# Tuning an antibody Fv against a KEOPS complex subunit

The target is a KEOPS complex subunit from Thermoprotei, possibly a single domain of it. All structures and binding effects here are model predictions, and experiments might disagree.

Target sequence: MKIEVKIRVLNYSNVEILSKALEPDNLNINSYESNVSCENKQDFLECTISGNNIMKIKGLFNDLMINIDVILKALDAVYKP

Starting Fv: VH: QVQLQESGAEVMKPGASVKISCKATGYDILLFNMEWVKQRPGHGLEWIGEIDANLGTTYYNEKFKGKATFTADTSSNTAYMQLSSLTSEDSAVYYCARYSGLGHYWGQGTTLTVSS VL: DIELTQSPATLSVTPGDSVSLSCRASQSISNNLHWYQQKSHESPRLLIKYATTLESGIPSRFSGSGSGTDFTLSINSVETEDFGMYFCQQVSSRPLTFGGGTKLEIK

Predicted structure:
């Protein structure tokens, strides 16, 4: 059994800046139980979480959401007049 | 913010048992394996094993089978390692760690001294 | 068990020098290798994850390279705070194992 979760950040005006701040390579995890991979697709950021353990996928999803939230808050603080 | 807080230093006699705790804050221990690592002075780091607190599954390095026992209390978000039949070879610093998520976290280390 | 062999055991340098530390695995581990720094009386500090990815907050003078069995940690222009022990760790298969370490010391 393999579970795959795709997450797309759509319609964000600063996708390129978000992608740079997130540095997709820092989110690429390759382990014997799970994998996380993020790509800048120019118009949106796409991350894929895969594995066979749903609670581990939930953990990785939570970590990813926390990282994205931190970066979005930092970008809002810098780019808001 | 994720933190792993270990219990304090222990001084024990040979033949005794000790239980080291690792309290996690900032995440749920059900979501990632907890790792345990031994470090003796003049020696490198040794992986003792890991526990999946959700499934209750434990994996031990063969060297530590019979020596170490992992448990977890999900209601207190705390993992435990018990070391039994202590000898001077068990004197070391013991770490808990999580390195299967996006972040890596290590406890501060628990120093165990076994002396008569 | 996958053995990790680190070399050299000790590396004596002057601040400002650039250095490379080696970690060799007894079998292929793909990119499943982490590099740690450990100073006296401290927990290991992650520097590089998955062979090449710099951990957040780590100075860019640190870099990792390699895949398969041969891995290198490079420090460009060593600073005085960089002296200490360096360990590699494989996370490809159980038991998870560490290298014996390289001591980076001032000449």
């Amino acid at each position: 059994m393999k579970i795959e979760v795709k997450i797309r950040v759509l319609n964000y005006s600063n996708v390129e800046i978000l992608s740079k701040a997130l540095e997709p390579d820092n989110l690429n995890i390759n382990s014997y139980e799970s994998n996380v991979s993020c790509e800048n697709k120019q118009d949106f950021l796409e991350c894929t979480i895969s594995g066979n353990n749903i609670m581990k996928i939930k953990g990785l999803f939570n970590d990813l959401m926390i990282n994205i939230d931190v970066i979005l808050k930092a970008l809002d603080a810098v780019y808001k007049p | 913010q994720v933190q792993l807080q270990e219990s304090g230093a222990e001084v024990m006699k040979p033949g005794a048992s000790v239980k080291i705790s690792c309290k996690a804050t900032g995440y749920d221990i059900l979501l990632f394996n907890m790792e345990w690592v031994k470090q003796r002075p003049g020696h490198g780091l040794e992986w003792i094993g890991e526990i999946d607190a959700n499934l209750g599954t434990t994996y031990y390095n063969e060297k530590f089978k019979g020596k170490a026992t992992f448990t977890a209390d999900t209601s207190s978000n705390t993992a435990y390692m018990q070391l039994s039949s202590l000898t001077s070879e068990d004197s070391a610093v013991y770490y808990c760690a999580r390195y299967s998520g996006l972040g890596h976290y290590w406890g501060q280390g628990t120093t165990l001294t076994v002396s008569s | 068990d996958i053995e990790l062999t680190q070399s050299p055991a000790t590396l004596s340098v002057t601040p400002g020098d650039s250095v490379s530390l080696s970690c060799r695995a007894s079998q292929s581990i793909s990119n499943n290798l982490h590099w740690y720094q450990q100073k006296s009386h401290e927990s290991p500090r992650l520097l590089i994850k998955y062979a090449t990815t710099l951990e957040s907050g780590i100075p860019s003078r640190f870099s990792g390279s390699g895949s398969g069995t041969d891995f290198t940690l490079s420090i460009n222009s060593v600073e005085t705070e960089d002296f200490g022990m360096y360990f590699c760790q494989q996370v490809s298969s159980r038991p998870l194992t560490f290298g014996g370490g390289t001591k980076l010391e001032i000449k």

Numbering runs sequentially along each chain, without an antibody scheme.

The heavy chain sits on a helical stretch of the target, with CDR-H1 covering target Met55 through Asp63. Heavy Asp52 forms a salt bridge with target Lys56, and heavy Arg98 forms one with target Asp63. Heavy Leu102 nestles among target Leu27, Ile29, Asp63 and Leu64, while the light chain runs along target Asp25 to Glu33.

## 1. Light Tyr50 to Trp, light Arg94 to Asn

This variant is predicted to lose affinity relative to the start and is set aside. In CDR-L2, Trp50 keeps the tyrosine's contact with target Ile29 but loses Asn30. In CDR-L3, the short, neutral Asn94 gives up arginine's hydrogen bond to target Tyr32 and salt bridge to Glu33. Either loss could matter.

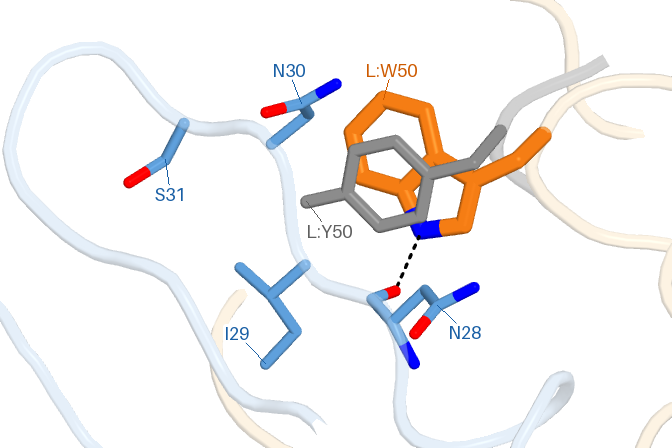
Light Tyr50 to Trp near target Ile29 and Asn30, with the old side chain gray, the new one orange and the target blue. Here and below, any dashes link polar atoms that lie close in one sampled model; the description keeps to bonds found in a majority of the models.

## 2. Heavy Phe32 to Lys, light Leu54 to Tyr

The prediction is a far worse binder, so the start stands. No reliable complex emerges. Light Leu54 only grazes target Asn26, whereas heavy Phe32 rests on target Gly59, Leu60 and Asp63. Putting a charge on that largely nonpolar patch is the likelier problem.

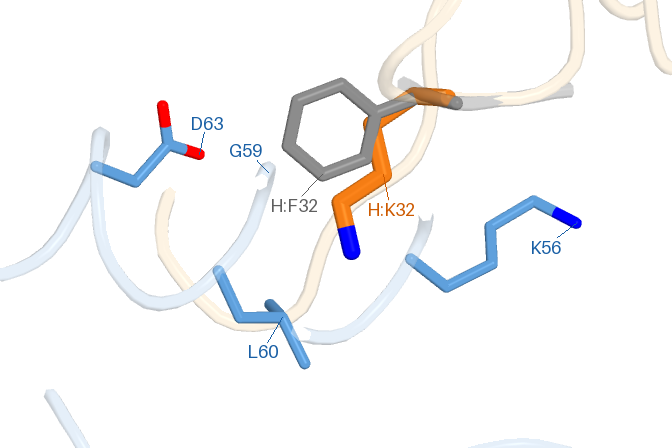
Heavy Phe32 to Lys, overlaid on the earlier pose, beside target Gly59, Leu60 and Asp63.

## 3. Heavy Tyr99 to Asn, light Thr53 to Ser

Once these mutations are introduced, the Fv is predicted to bind more tightly, and both carry forward. The sites themselves do not explain it: heavy position 99 has no lasting contact either way, and light Ser53 loses threonine's contacts with target Asp25 and Asn26.

The benefit may be indirect. Target Tyr32 leaves heavy Glu50, packs against heavy Phe32 and hydrogen-bonds with heavy Asn33 and Ser100. Heavy Glu50 also no longer crowds the like-charged target Glu33.

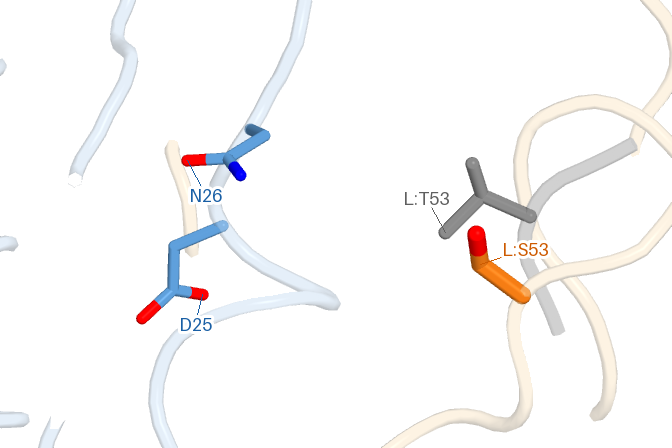
Light Thr53 to Ser near target Asp25 and Asn26.

## 4. Heavy Leu30 to Glu, heavy Leu102 to Tyr

In the model, this variant behaves as a weaker binder than design 3, the best design so far. Glu30 in CDR-H1 loses most of leucine's packing on target Met55. Tyr102 in CDR-H3 hydrogen-bonds to the backbone of target Leu27 and reaches Ile29 and Asn67, but leaves Asp25, Val36 and Leu60. Heavy Phe32 loses target Tyr32 and Leu60, so the larger ring may be unsettling its surroundings.

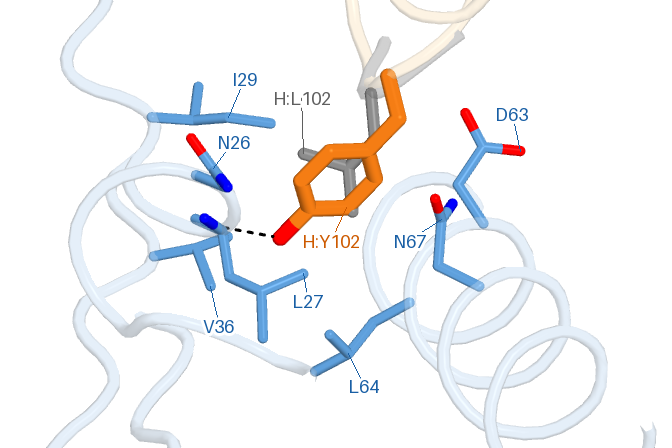
Heavy Leu102 to Tyr among target Leu27, Ile29, Asp63, Leu64 and Asn67.

## 5. Heavy Leu30 to Ala, heavy His104 to Tyr

This variant is expected to roughly keep the affinity of design 3, which stays in place. Ala30 only brushes target Met55, and neither residue at heavy position 104 engages the target. Leucine's packing at position 30 therefore seems dispensable.

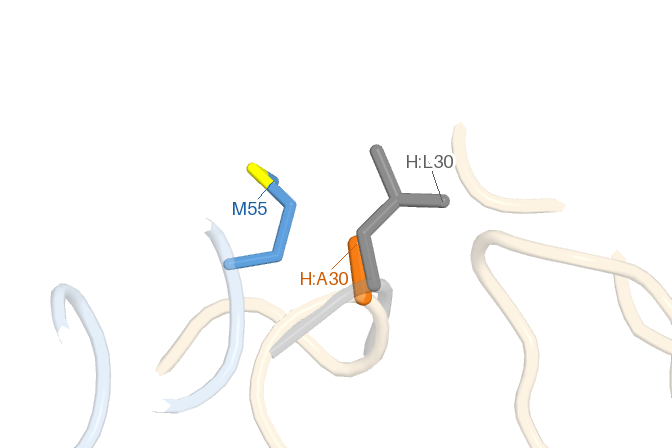
Heavy Leu30 to Ala beside target Met55.

## 6. Heavy Leu30 to Gln, heavy Gly101 to Tyr

Here the model gives a much worse binder, and the pair is dropped. It finds no dependable pose. Since position 30 tolerates alanine, suspicion falls on Gly101, which lies just off target Leu60 and Asp63. Tyrosine may not fit there, or CDR-H3 may need glycine's flexibility.

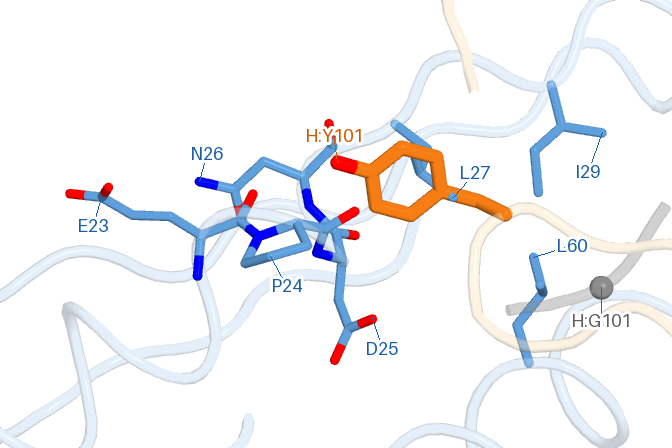
Heavy Gly101 to Tyr, overlaid on the earlier pose, near target Asp25, Leu27, Ile29 and Leu60.

## 7. Heavy Leu30 to Ala, heavy Gly103 to Asn

With these mutations, the Fv becomes a tighter predicted binder and replaces design 3. Asn103 keeps glycine's backbone hydrogen bond to target Asp63, packs against that residue and adds a hydrogen bond to target Asn67. An amide, both donor and acceptor, suits this polar part of the helix. Ala30 again makes little contact and brought no gain in design 5, so Asn103 is the likelier contributor, although it is never tested alone.

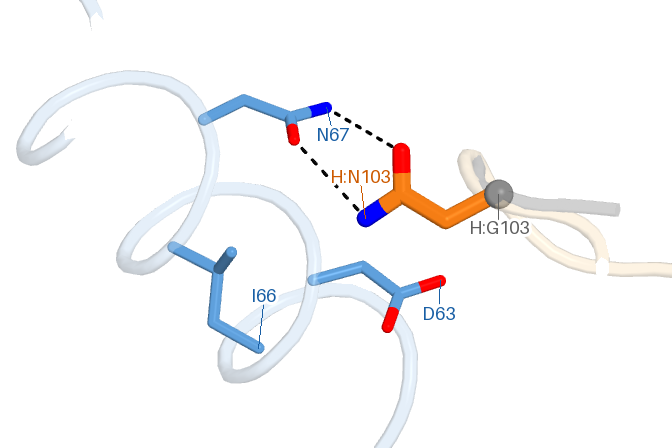
Heavy Gly103 to Asn beside target Asp63, Ile66 and Asn67.

## 8. Heavy Phe32 to Leu, heavy Leu102 to Ile

The variant behaves as an improved binder in the prediction and becomes the best design so far. Leu32 keeps target Tyr32 and Gly59, trading Asp63 for Lys56 and Leu60. Ile102 concentrates on target Leu60, Asp63 and Leu64, giving up Asp25, Val36 and a backbone hydrogen bond to Asp63.

Heavy Ser100 switches its hydrogen bond from target Tyr32 to Asp63, and heavy Asn103 gains one to the Asp63 backbone. Together, the two aliphatic side chains may seat the loops better on the helix.

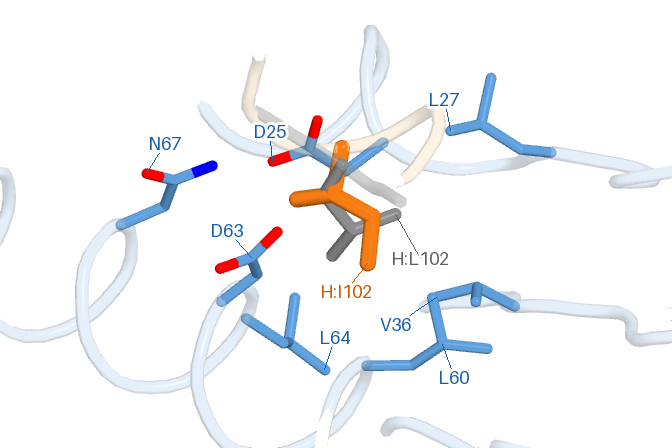
Heavy Leu102 to Ile near target Leu60, Asp63 and Leu64.

## 9. Heavy Ile102 to Leu, heavy Asn103 to Gln

This variant is predicted to lose affinity against design 8. Leu102 regains target Asp25 and the backbone bond to Asp63 but loses Leu60. The longer Gln103 still reaches target Asn67, yet loses the bond from its own backbone to Asp63. Heavy Ser100 returns from target Asp63 to Tyr32. Even these conservative swaps appear to disturb the fit.

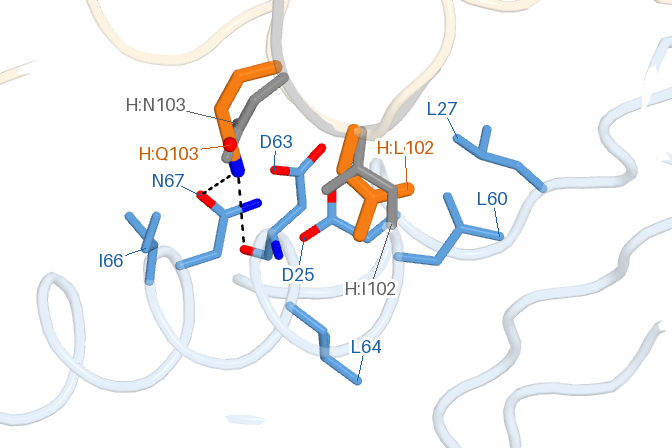
Heavy Ile102 to Leu and Asn103 to Gln near target Asp63, Leu64 and Asn67.

## 10. Heavy Ser100 to Ala, heavy Ile102 to Thr

The computed result is a worse binder, so design 8 remains. Ala100 rests on target Tyr32 but has no hydroxyl to offer Asp63. Thr102 makes a backbone bond to target Asp63 and leaves Leu60 and Leu64 for Asp25, Leu27 and Val36. It is branched like isoleucine, but probably too small and polar for the leucine patch.

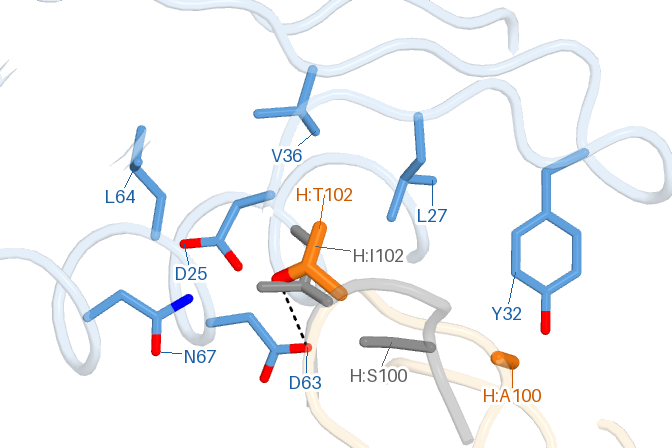
Heavy Ser100 to Ala and Ile102 to Thr near target Leu27, Tyr32, Val36 and Asp63.

## 11. Heavy Arg98 to Asn, heavy Asn103 to Glu

Once this pair is introduced, predicted binding becomes far weaker than in design 8, and no credible pose remains. Asn98 removes the positive partner of target Asp63, while Glu103 puts a negative charge where asparagine bonded to that same aspartate. Both plausibly work against this acidic site.

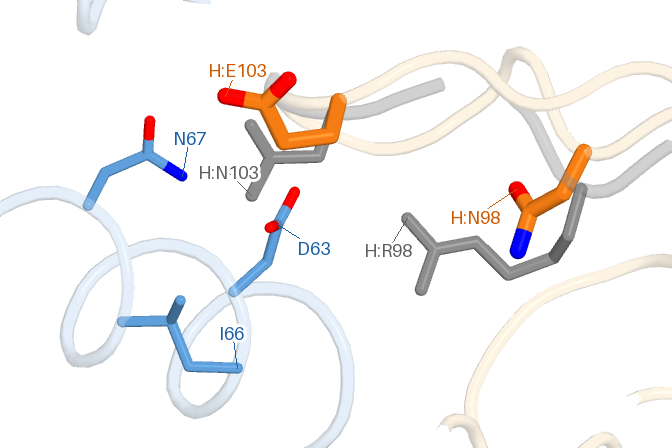
Heavy Arg98 to Asn and Asn103 to Glu near target Asp63, Ile66 and Asn67.

## 12. Heavy Leu32 to Ile, light Asn32 to Ile

This variant behaves as a compromised binder in the model and is not kept. Heavy Ile32 holds target Tyr32 and Gly59 but loses Lys56 and Leu60, perhaps because it branches closer to the backbone. In CDR-L1, light Ile32 packs on target Asn30, which asparagine only skimmed, though it cannot pair with that amide.

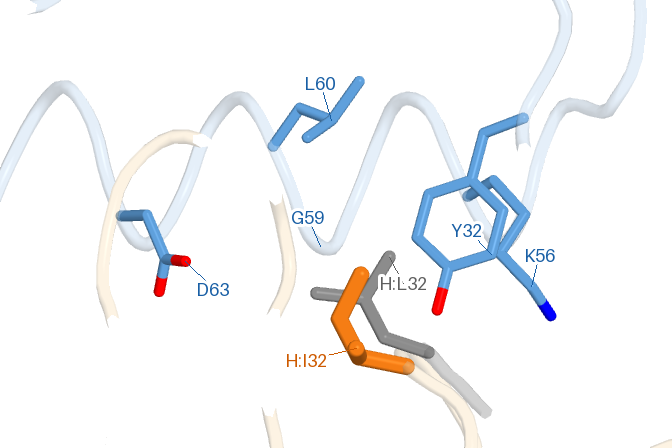
Heavy Leu32 to Ile among target Tyr32, Lys56, Gly59 and Leu60.

## 13. Heavy Asn33 to Leu, light Ser53 to Trp

The variant is expected to lose much affinity relative to design 8. Heavy Asn33 hydrogen-bonds with target Tyr32 and Lys56, whereas leucine scarcely meets either. The bulky light Trp53 loses serine's contact with target Pro24. The pose shifts, and light Lys49 loses its salt bridge to target Asp25.

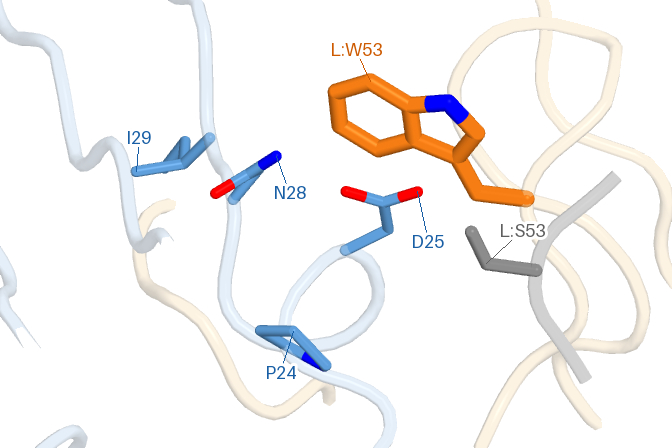
Light Ser53 to Trp near target Pro24 and Asp25.

## 14. Heavy Asn33 to Leu, heavy Tyr105 to Pro

These mutations give a far worse predicted binder, leaving design 8 in place. The model cannot settle on a pose. Leu33 again removes the amide that bonds to target Lys56, and the two results together suggest this position needs polarity. Tyr105 only grazes target Asp63 and Ile66, but proline could distort the base of CDR-H3.

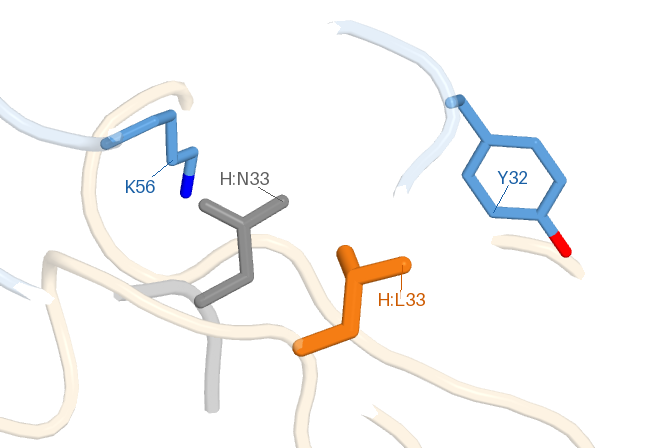
Heavy Asn33 to Leu beside target Tyr32 and Lys56.

## 15. Heavy Asn103 to Gln, light Ser92 to Ile

With this pair, the Fv becomes a weaker predicted binder than design 8. Heavy Gln103 keeps the bonds to target Asp63 but misses Asn67, and light Ile92 loses serine's backbone hydrogen bond to target Asn30. Glutamine gives up a different bond than in design 9, hinting that asparagine's length fits better.

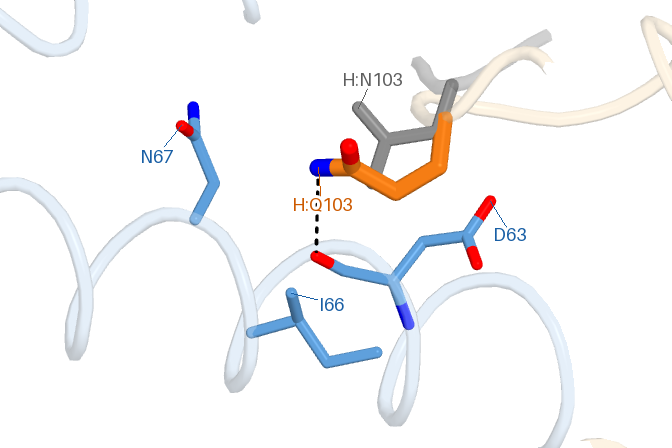
Heavy Asn103 to Gln beside target Asp63, Ile66 and Asn67.

## What the target wants

Design 8 is the best overall, with a confidently modelled interface and far better predicted binding than the start. It carries heavy Ala30, Leu32, Asn99, Ile102 and Asn103, plus light Ser53.

Final Fv: VH: QVQLQESGAEVMKPGASVKISCKATGYDIALLNMEWVKQRPGHGLEWIGEIDANLGTTYYNEKFKGKATFTADTSSNTAYMQLSSLTSEDSAVYYCARNSGINHYWGQGTTLTVSS VL: DIELTQSPATLSVTPGDSVSLSCRASQSISNNLHWYQQKSHESPRLLIKYATSLESGIPSRFSGSGSGTDFTLSINSVETEDFGMYFCQQVSSRPLTFGGGTKLEIK

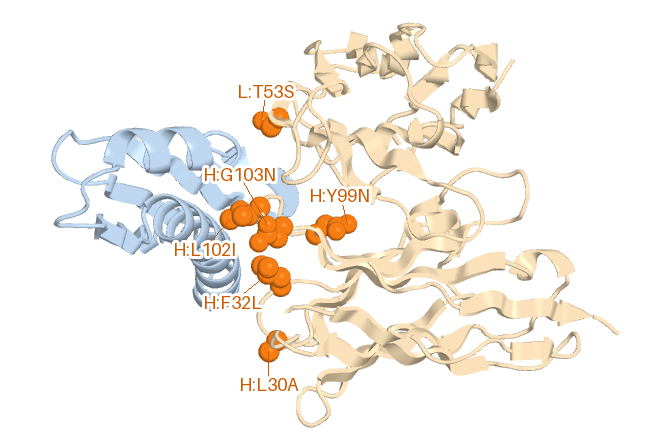
The final complex, with the target pale blue, the binder pale orange and the mutated side chains as orange spheres.

Because the mutations come in pairs, individual preferences are inferences. The predictions favor aliphatic side chains on the target helix: heavy Leu31 over target Met55, heavy Leu32 over Gly59 and Leu60, and heavy Ile102 on Leu60 and Leu64.

Around that core, they favor matched polar groups. Target Asp63 takes the positive heavy Arg98, the hydroxyl of heavy Ser100 and the short amide of heavy Asn103, which also reaches Asn67. Target Lys56 takes heavy Asn33 and the acidic heavy Asp52. At the rim, light Lys49 pairs with target Asp25, and light Ser92 and Arg94 bond to Asn30 and Ser31. Heavy position 30 can be small.

The predictions discourage charge at heavy position 32, an acid beside target Asp63, a nonpolar residue at heavy 33, proline at heavy 105, and large rings at heavy 101, heavy 102 or light 53.